A minibinder against the regulatory protein RecX

The target was RecX from an unclassified Chloroflexota bacterium, possibly a single domain of it: MQENSEGLLDNDETILVMVHKRIRKRAGYDLDSEDITRALGELGYPLTEDEVLEGLGHLKREGYIRAFEDTDETVRRNPRIVRYWGLEITPEGAMKAIDLMNQFRYGA

The starting binder had 65 residues: MSAREEYLAWLKDELELARKNLLAVIAYMRGEVANGEGPSENALDTYVYATETLARRAKEYEENQ

Folding the sequences together gives this model.
Amino acid sequence: MQENSEGLLDNDETILVMVHKRIRKRAGYDLDSEDITRALGELGYPLTEDEVLEGLGHLKREGYIRAFEDTDETVRRNPRIVRYWGLEITPEGAMKAIDLMNQFRYGA
Amino acid sequence: MSAREEYLAWLKDELELARKNLLAVIAYMRGEVANGEGPSENALDTYVYATETLARRAKEYEENQ
């Protein structure tokens, strides 16, 4: 059973939609977290790189995207992720992104 | 498993993901039609991407066997 959202996209939903839009236009190069941060800033939805990394982590954990991780090797225990790269969307992510974009465009 | 065998396994996984994505968007569009709405522009755009991705992954896999 699907629950109604509050009608406002949160960071995770915004990031997922951006991943979906950008992979369609990447012209054969790999998309990474820096590309997503830049694209969001260009559209007037500025998130910090840390906010983008957090959202991509949630999306990966929930099974909406796949990505490779670069970690900060200076942290010896619980290394921090500093970049996601090779971004791809999963079937679940693609369907969710389409739902969000259809709702975002006035629910048509 | 050798490095080459690992790479081929990775390419096969990516090809399988591409197939699953195409099937998912087709199912999504069938649901839209069943609801009397027809395929949305966003779903059709995703379908085009899925077909292009599948073709690219299939070519990559074939070229590396």

The site combined helical target residues, including His20, Ile23, Arg24, Pro91, Met95, Ile98 and Asn102, with loop residues such as Arg66, Glu88, Ile89 and Thr90. Two binder helices lay against it. All structures and binding outcomes here were computed, not measured. Each design was made from, and compared with, the best so far, called the parent.

Design 1. The main point about L17I/E41Q was that it weakened the predicted interaction. On the binder's first helix, Leu17 had rested against target Glu88, whereas Ile17 touched Arg66 instead. On the second, Gln41 gave up the salt bridge from Glu41 to target Arg105. Either change could have been responsible, and neither was kept.

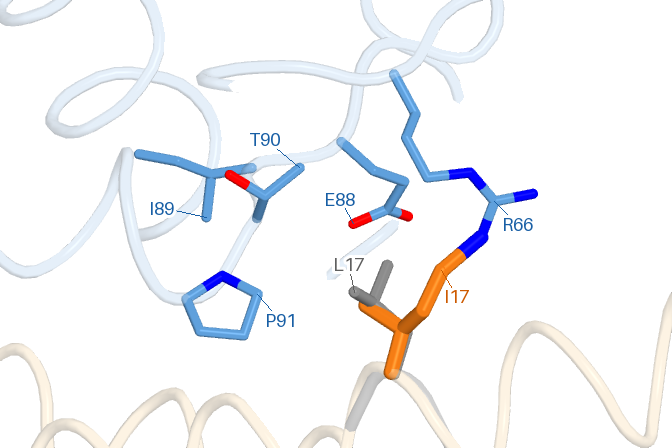
L17I near target Arg66, Glu88 and Pro91, with the old side chain gray, the new one orange and target residues blue. Throughout, dashed lines are the polar contacts of just the one model drawn; the text counts only contacts that most of the models share.

Design 2. Predicted affinity after N21V/Y49F stood above that of the parent. Binder Val21 lost the hydrogen bond from Asn21 to the target's Ile89 backbone, but kept Pro91 and added Thr90. Binder Phe49 covered target Ile23 and Arg24 as tyrosine had. Less polar side chains may have suited these surfaces, though the substitutions were not separated. This design became the parent.

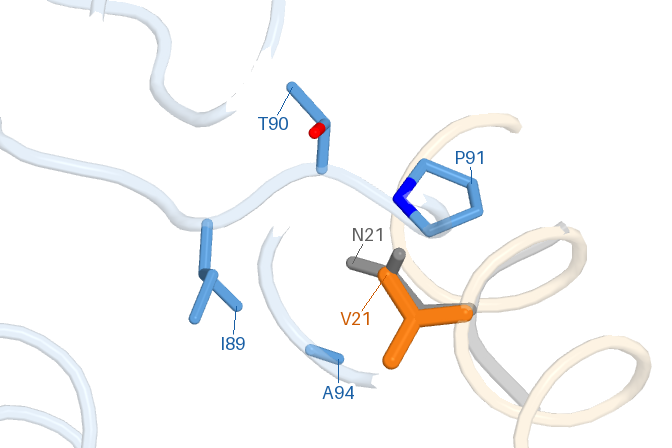
N21V beside target Ile89, Thr90, Pro91 and Ala94.

Design 3. E14T in the binder was expected to leave affinity about the same. Glu14 had paired with target Arg66 while lying near the like-charged Glu88. Thr14 hydrogen-bonded to Glu88, and binder Asp13 took over the salt bridge, which may have balanced the exchange. The parent was retained.

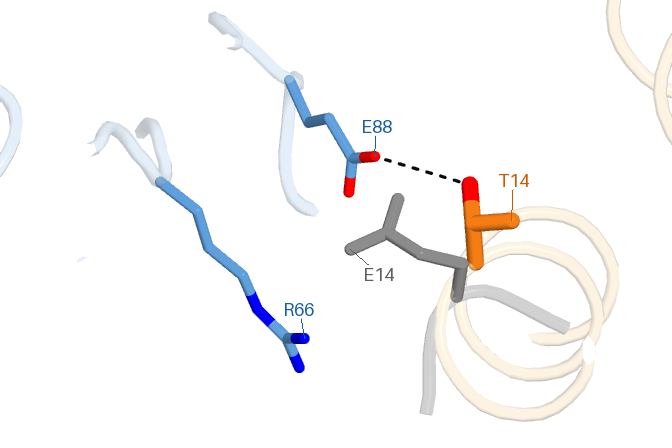
E14T with target Arg66 and Glu88.

Design 4. For D13E/A24R, the prediction was sharply reduced binding. No reliable bound arrangement emerged, and the pair was dropped. Binder Asp13 had only grazed target Arg66, but Ala24 had sat against Pro91 and Met95, where a long, charged arginine would plausibly be hard to accommodate.

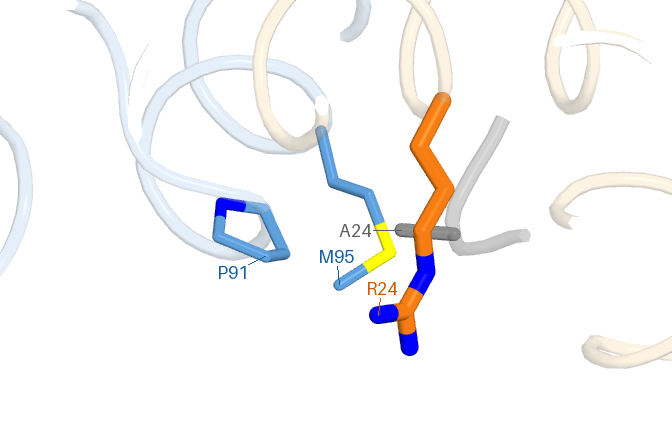
A24R laid onto the parent's pose, with target Pro91 and Met95.

Design 5. With Y28H/E32Y, the modelled complex seemed far more loosely bound. The binder could not be placed with confidence, so the parent stayed. Its Tyr28 lay across target Met95, Ile98 and Asp99 and hydrogen-bonded to Asp99 and Asn102, while its Glu32 only brushed Asn102. A shorter histidine might not span those partners, although the added tyrosine could also have interfered.

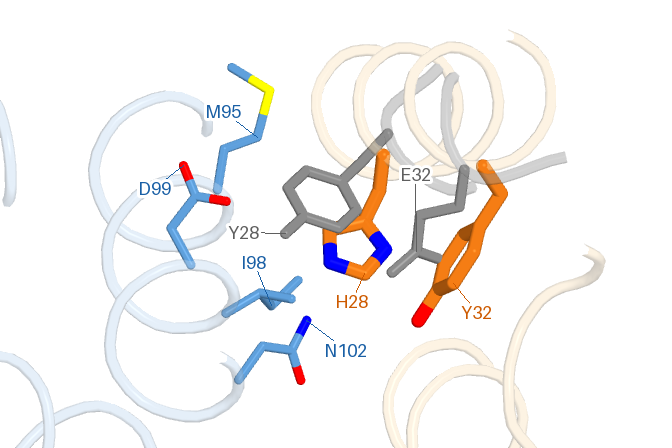
Y28H/E32Y laid onto the parent's pose, with target Met95, Ile98, Asp99 and Asn102.

Design 6. Binding was computed for V21L/A24S, which hurt it badly. No dependable pose was found, and both substitutions were discarded. Binder Val21 and Ala24 had flanked target Pro91. Extra bulk at the first position or a hydroxyl at the second may have disturbed a close, nonpolar fit.

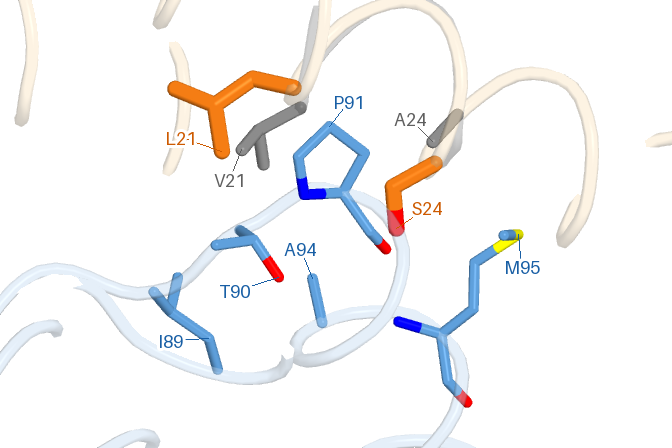
V21L/A24S laid onto the parent's pose, with target Thr90, Pro91 and Met95.

Design 7. The main point about L17F was that it strengthened the predicted interaction. Binder Leu17 had reached target Arg66 and Glu88, and the phenyl ring extended this to Ile89, Thr90 and Pro91. Binder Val21 relinquished Thr90, and Glu32 gained a hydrogen bond to target Asn102. Broader coverage of the loop probably explained the gain, and this design became the parent.

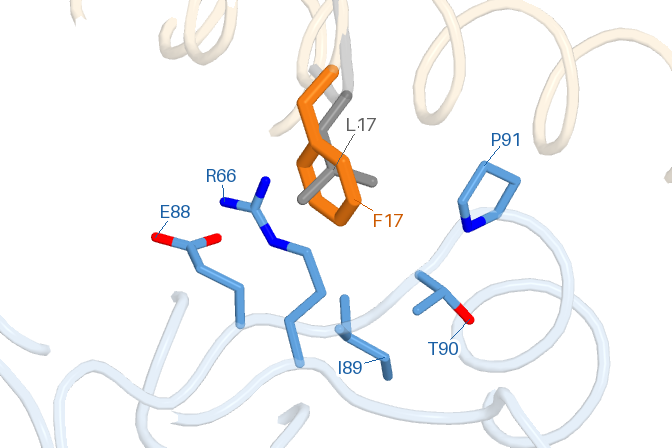
L17F against target Arg66 and Glu88 through Pro91.

Design 8. Predicted affinity after V21D/N42L stood far below that of the parent. The model gave no trustworthy complex, and the pair was dropped. Aspartate put a charge where binder Val21 had met target Pro91. Leucine lacked the amide of binder Asn42, which had leaned on target Met101 and hydrogen-bonded to Asn102. Either could have been costly.

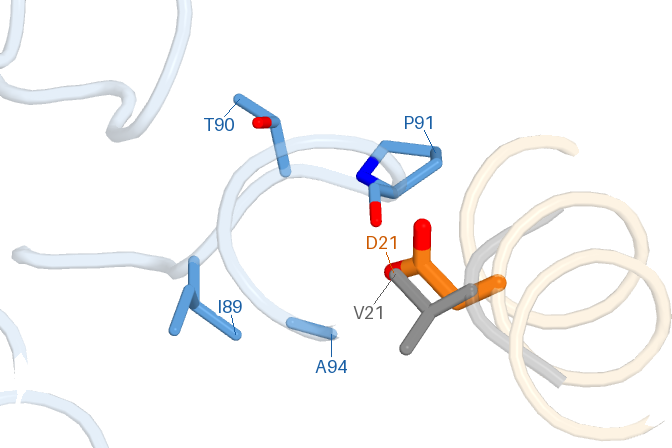
V21D laid onto the parent's pose, with target Ile89, Thr90, Pro91 and Ala94.

Design 9. K20Y/N42V in the binder was expected to lower affinity greatly. The binding mode became uncertain, and neither substitution was kept. Binder Lys20 had scarcely reached target Pro91, and the effect of a ring there was unclear. Val42 could not reproduce the side-chain hydrogen bond to target Asn102, and it also introduced branching near the backbone.

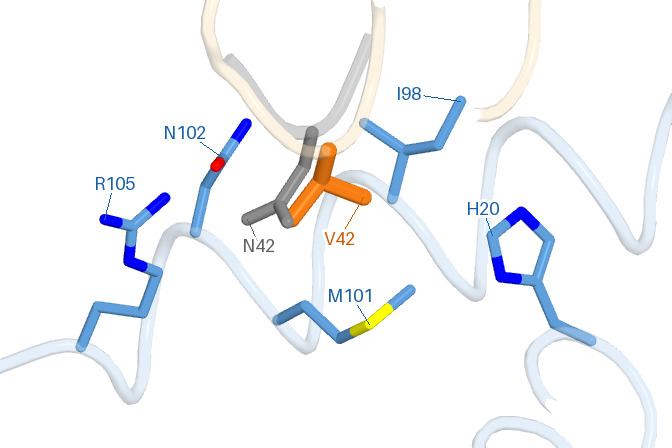
N42V near target Ile98, Met101, Asn102 and Arg105.

Design 10. For D13E alone, the prediction was essentially unchanged binding. Neither acid held a steady contact with the target, and the parent stayed. This tolerance pointed to A24R as the likelier source of the loss in design 4, although the parent had since changed.

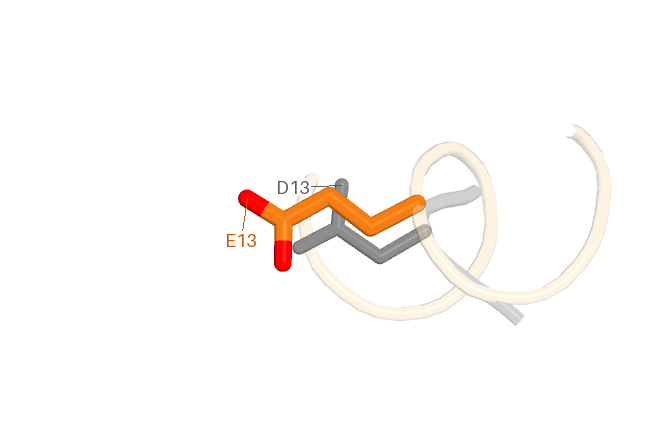
D13E, with no target residue close enough to be drawn.

Design 11. With N42I/F49E, the modelled complex seemed more loosely bound. Binder Ile42 touched target Ile98, Met101 and Asn102 without the former hydrogen bond, and binder Ala43 lost Ile98. Binder Glu49 formed a salt bridge with target Arg24 but left Ile23. This ion pair, and another between binder Asp13 and target Arg66, apparently did not offset the losses. The design was set aside.

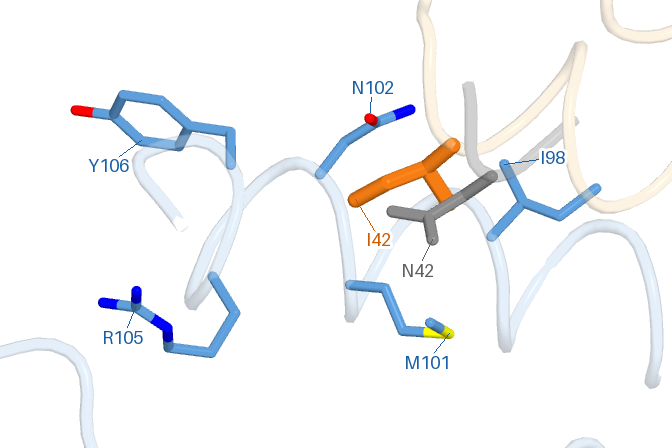
N42I among target Ile98, Met101, Asn102 and Arg105.

Design 12. Binding was computed for L44R, which hurt it severely. No convincing pose remained, and the parent was retained. Binder Leu44 had made no steady target contact, so the contacts did not explain the result. It may have supported the packing of the binder's own helices.

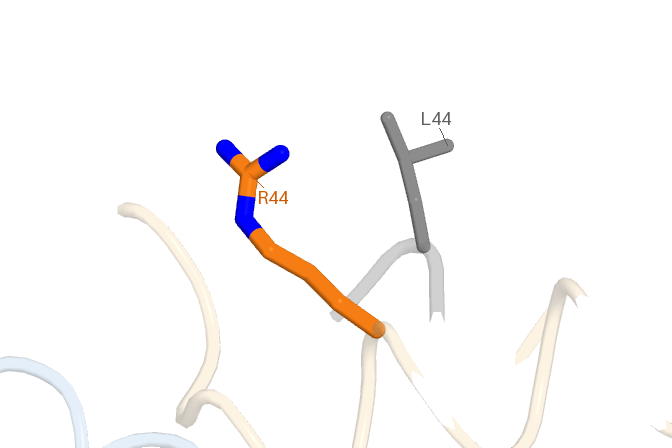
L44R laid onto the parent's pose, with no target residue close enough to be drawn.

Design 13. The main point about E14K/F49W was that it strengthened the predicted interaction. Binder Trp49 kept target Ile23 and Arg24 and also reached Ile89. Binder Lys14 only skimmed target Arg66 and Glu88, but its introduction removed an acid from beside Glu88, and binder Asp13 paired with Arg66. The larger ring, the charge change or both may have helped. This design became the parent.

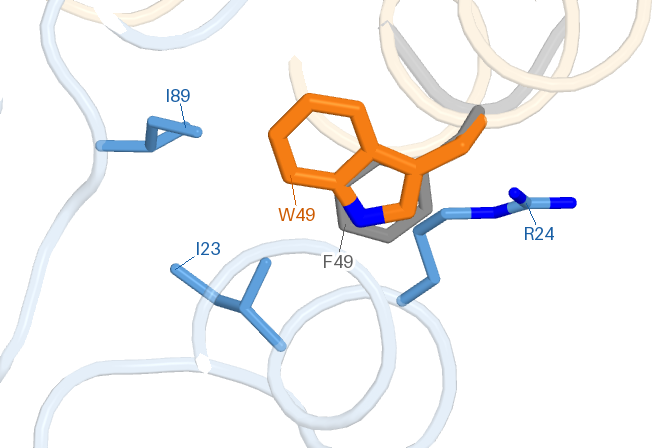
F49W with target Ile23, Arg24 and Ile89.

Design 14. Predicted affinity after A24L stood far below that of the parent. Leucine still met target Pro91 and Met95, while binder Lys20 gained Pro91 and Val21 gained Ala94. However, binder Val25 and Ala43 both lost target Ile98. The larger side chain probably shifted the helices on the site, and alanine was retained.

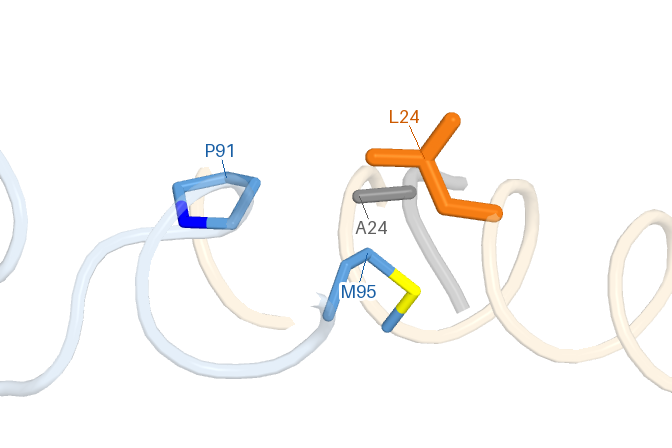
A24L against target Pro91 and Met95.

Design 15. D45N in the binder was expected to leave affinity largely intact. The salt bridge from Asp45 to target Arg24 faded to a marginal contact, while binder Glu41 paired with target Arg105. The lost bridge was perhaps dispensable or compensated. The parent stayed.

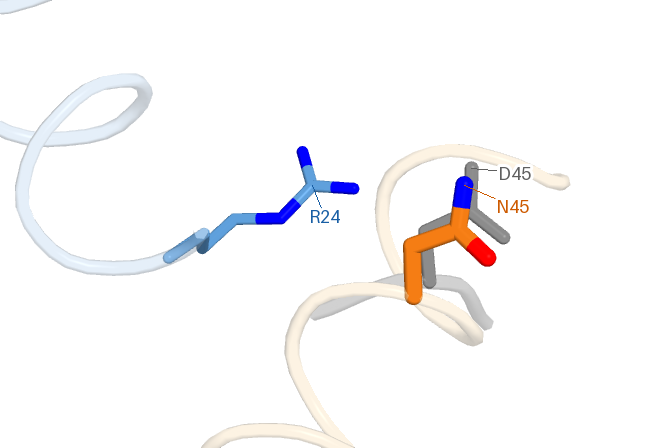
D45N beside target Arg24.

Design 16. For W49Q/R57T, the prediction was reduced binding. Binder Gln49 kept target Ile23 and Arg24 but no longer reached Ile89. Binder Thr57 lost the salt bridge from Arg57 to target Glu88, which paired with binder Lys14 instead. Loss of the ring, the arginine or both could account for the decline, and neither substitution was kept.

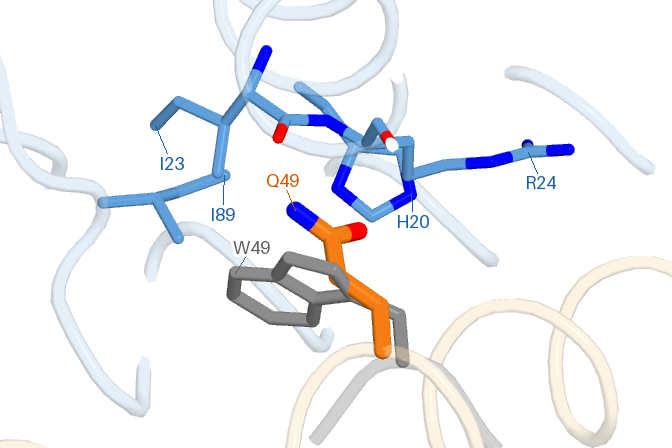
W49Q near target His20, Ile23, Arg24 and Ile89.

Design 17. With F17Y/N42T, the modelled complex seemed far more loosely bound. Binder Tyr17 kept target Arg66, Thr90 and Pro91 but lost Glu88 and Ile89, perhaps because its hydroxyl displaced the ring. Binder Thr42 touched target Ile98 and Met101 and hydrogen-bonded to Asn102 and Arg105, while binder Thr46 lost its packing against target His20. A hydrogen bond to Asn102 was thus not sufficient, and the pair was dropped.

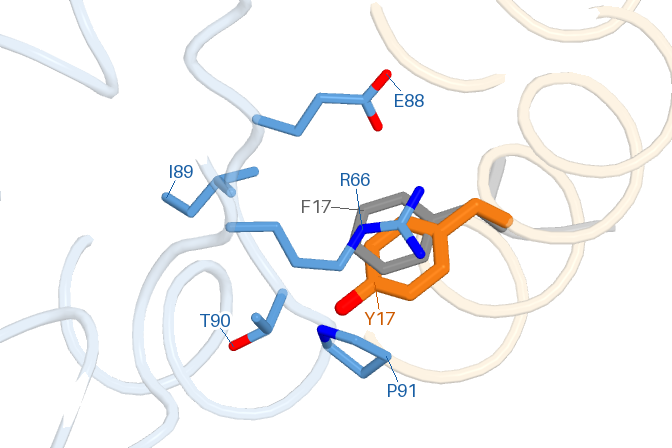
F17Y with target Arg66 and Glu88 through Pro91.

The best overall was design 13, which carried E14K/L17F/N21V/Y49W relative to the start. It had a confidently modelled interface and was predicted to bind far better than the starting binder: MSAREEYLAWLKDKLEFARKVLLAVIAYMRGEVANGEGPSENALDTYVWATETLARRAKEYEENQ

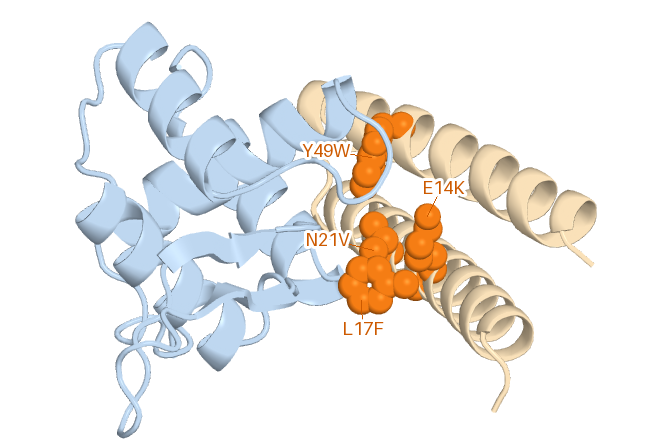
The whole final complex, with the target pale blue, the binder pale orange and side chains that differ from the start as orange spheres.

The predictions favored aromatic coverage of the target's Glu88 to Pro91 stretch, most clearly by binder Phe17. They also favored binder Trp49 across target Ile23, Arg24 and Ile89, though position 49 was never varied alone. Around target Pro91 and Met95, small nonpolar side chains did best, namely binder Val21 and Ala24.

Near target Ile98 and Asn102, the favored designs combined packing with hydrogen bonds through binder Tyr28 and Asn42, while binder Thr46 linked target Ile98 to His20. Every design replacing Tyr28 or Asn42 fared worse, although each carried a second substitution. Acidic binder positions 13, 14 and 45 tolerated the single changes tried, which suggested that their salt bridges were secondary.

The predictions argued against bulk at binder position 24 and against arginine in place of Leu44. Less directly, they discouraged a larger or charged residue at binder position 21 and polar replacements for the rings at 17 and 49.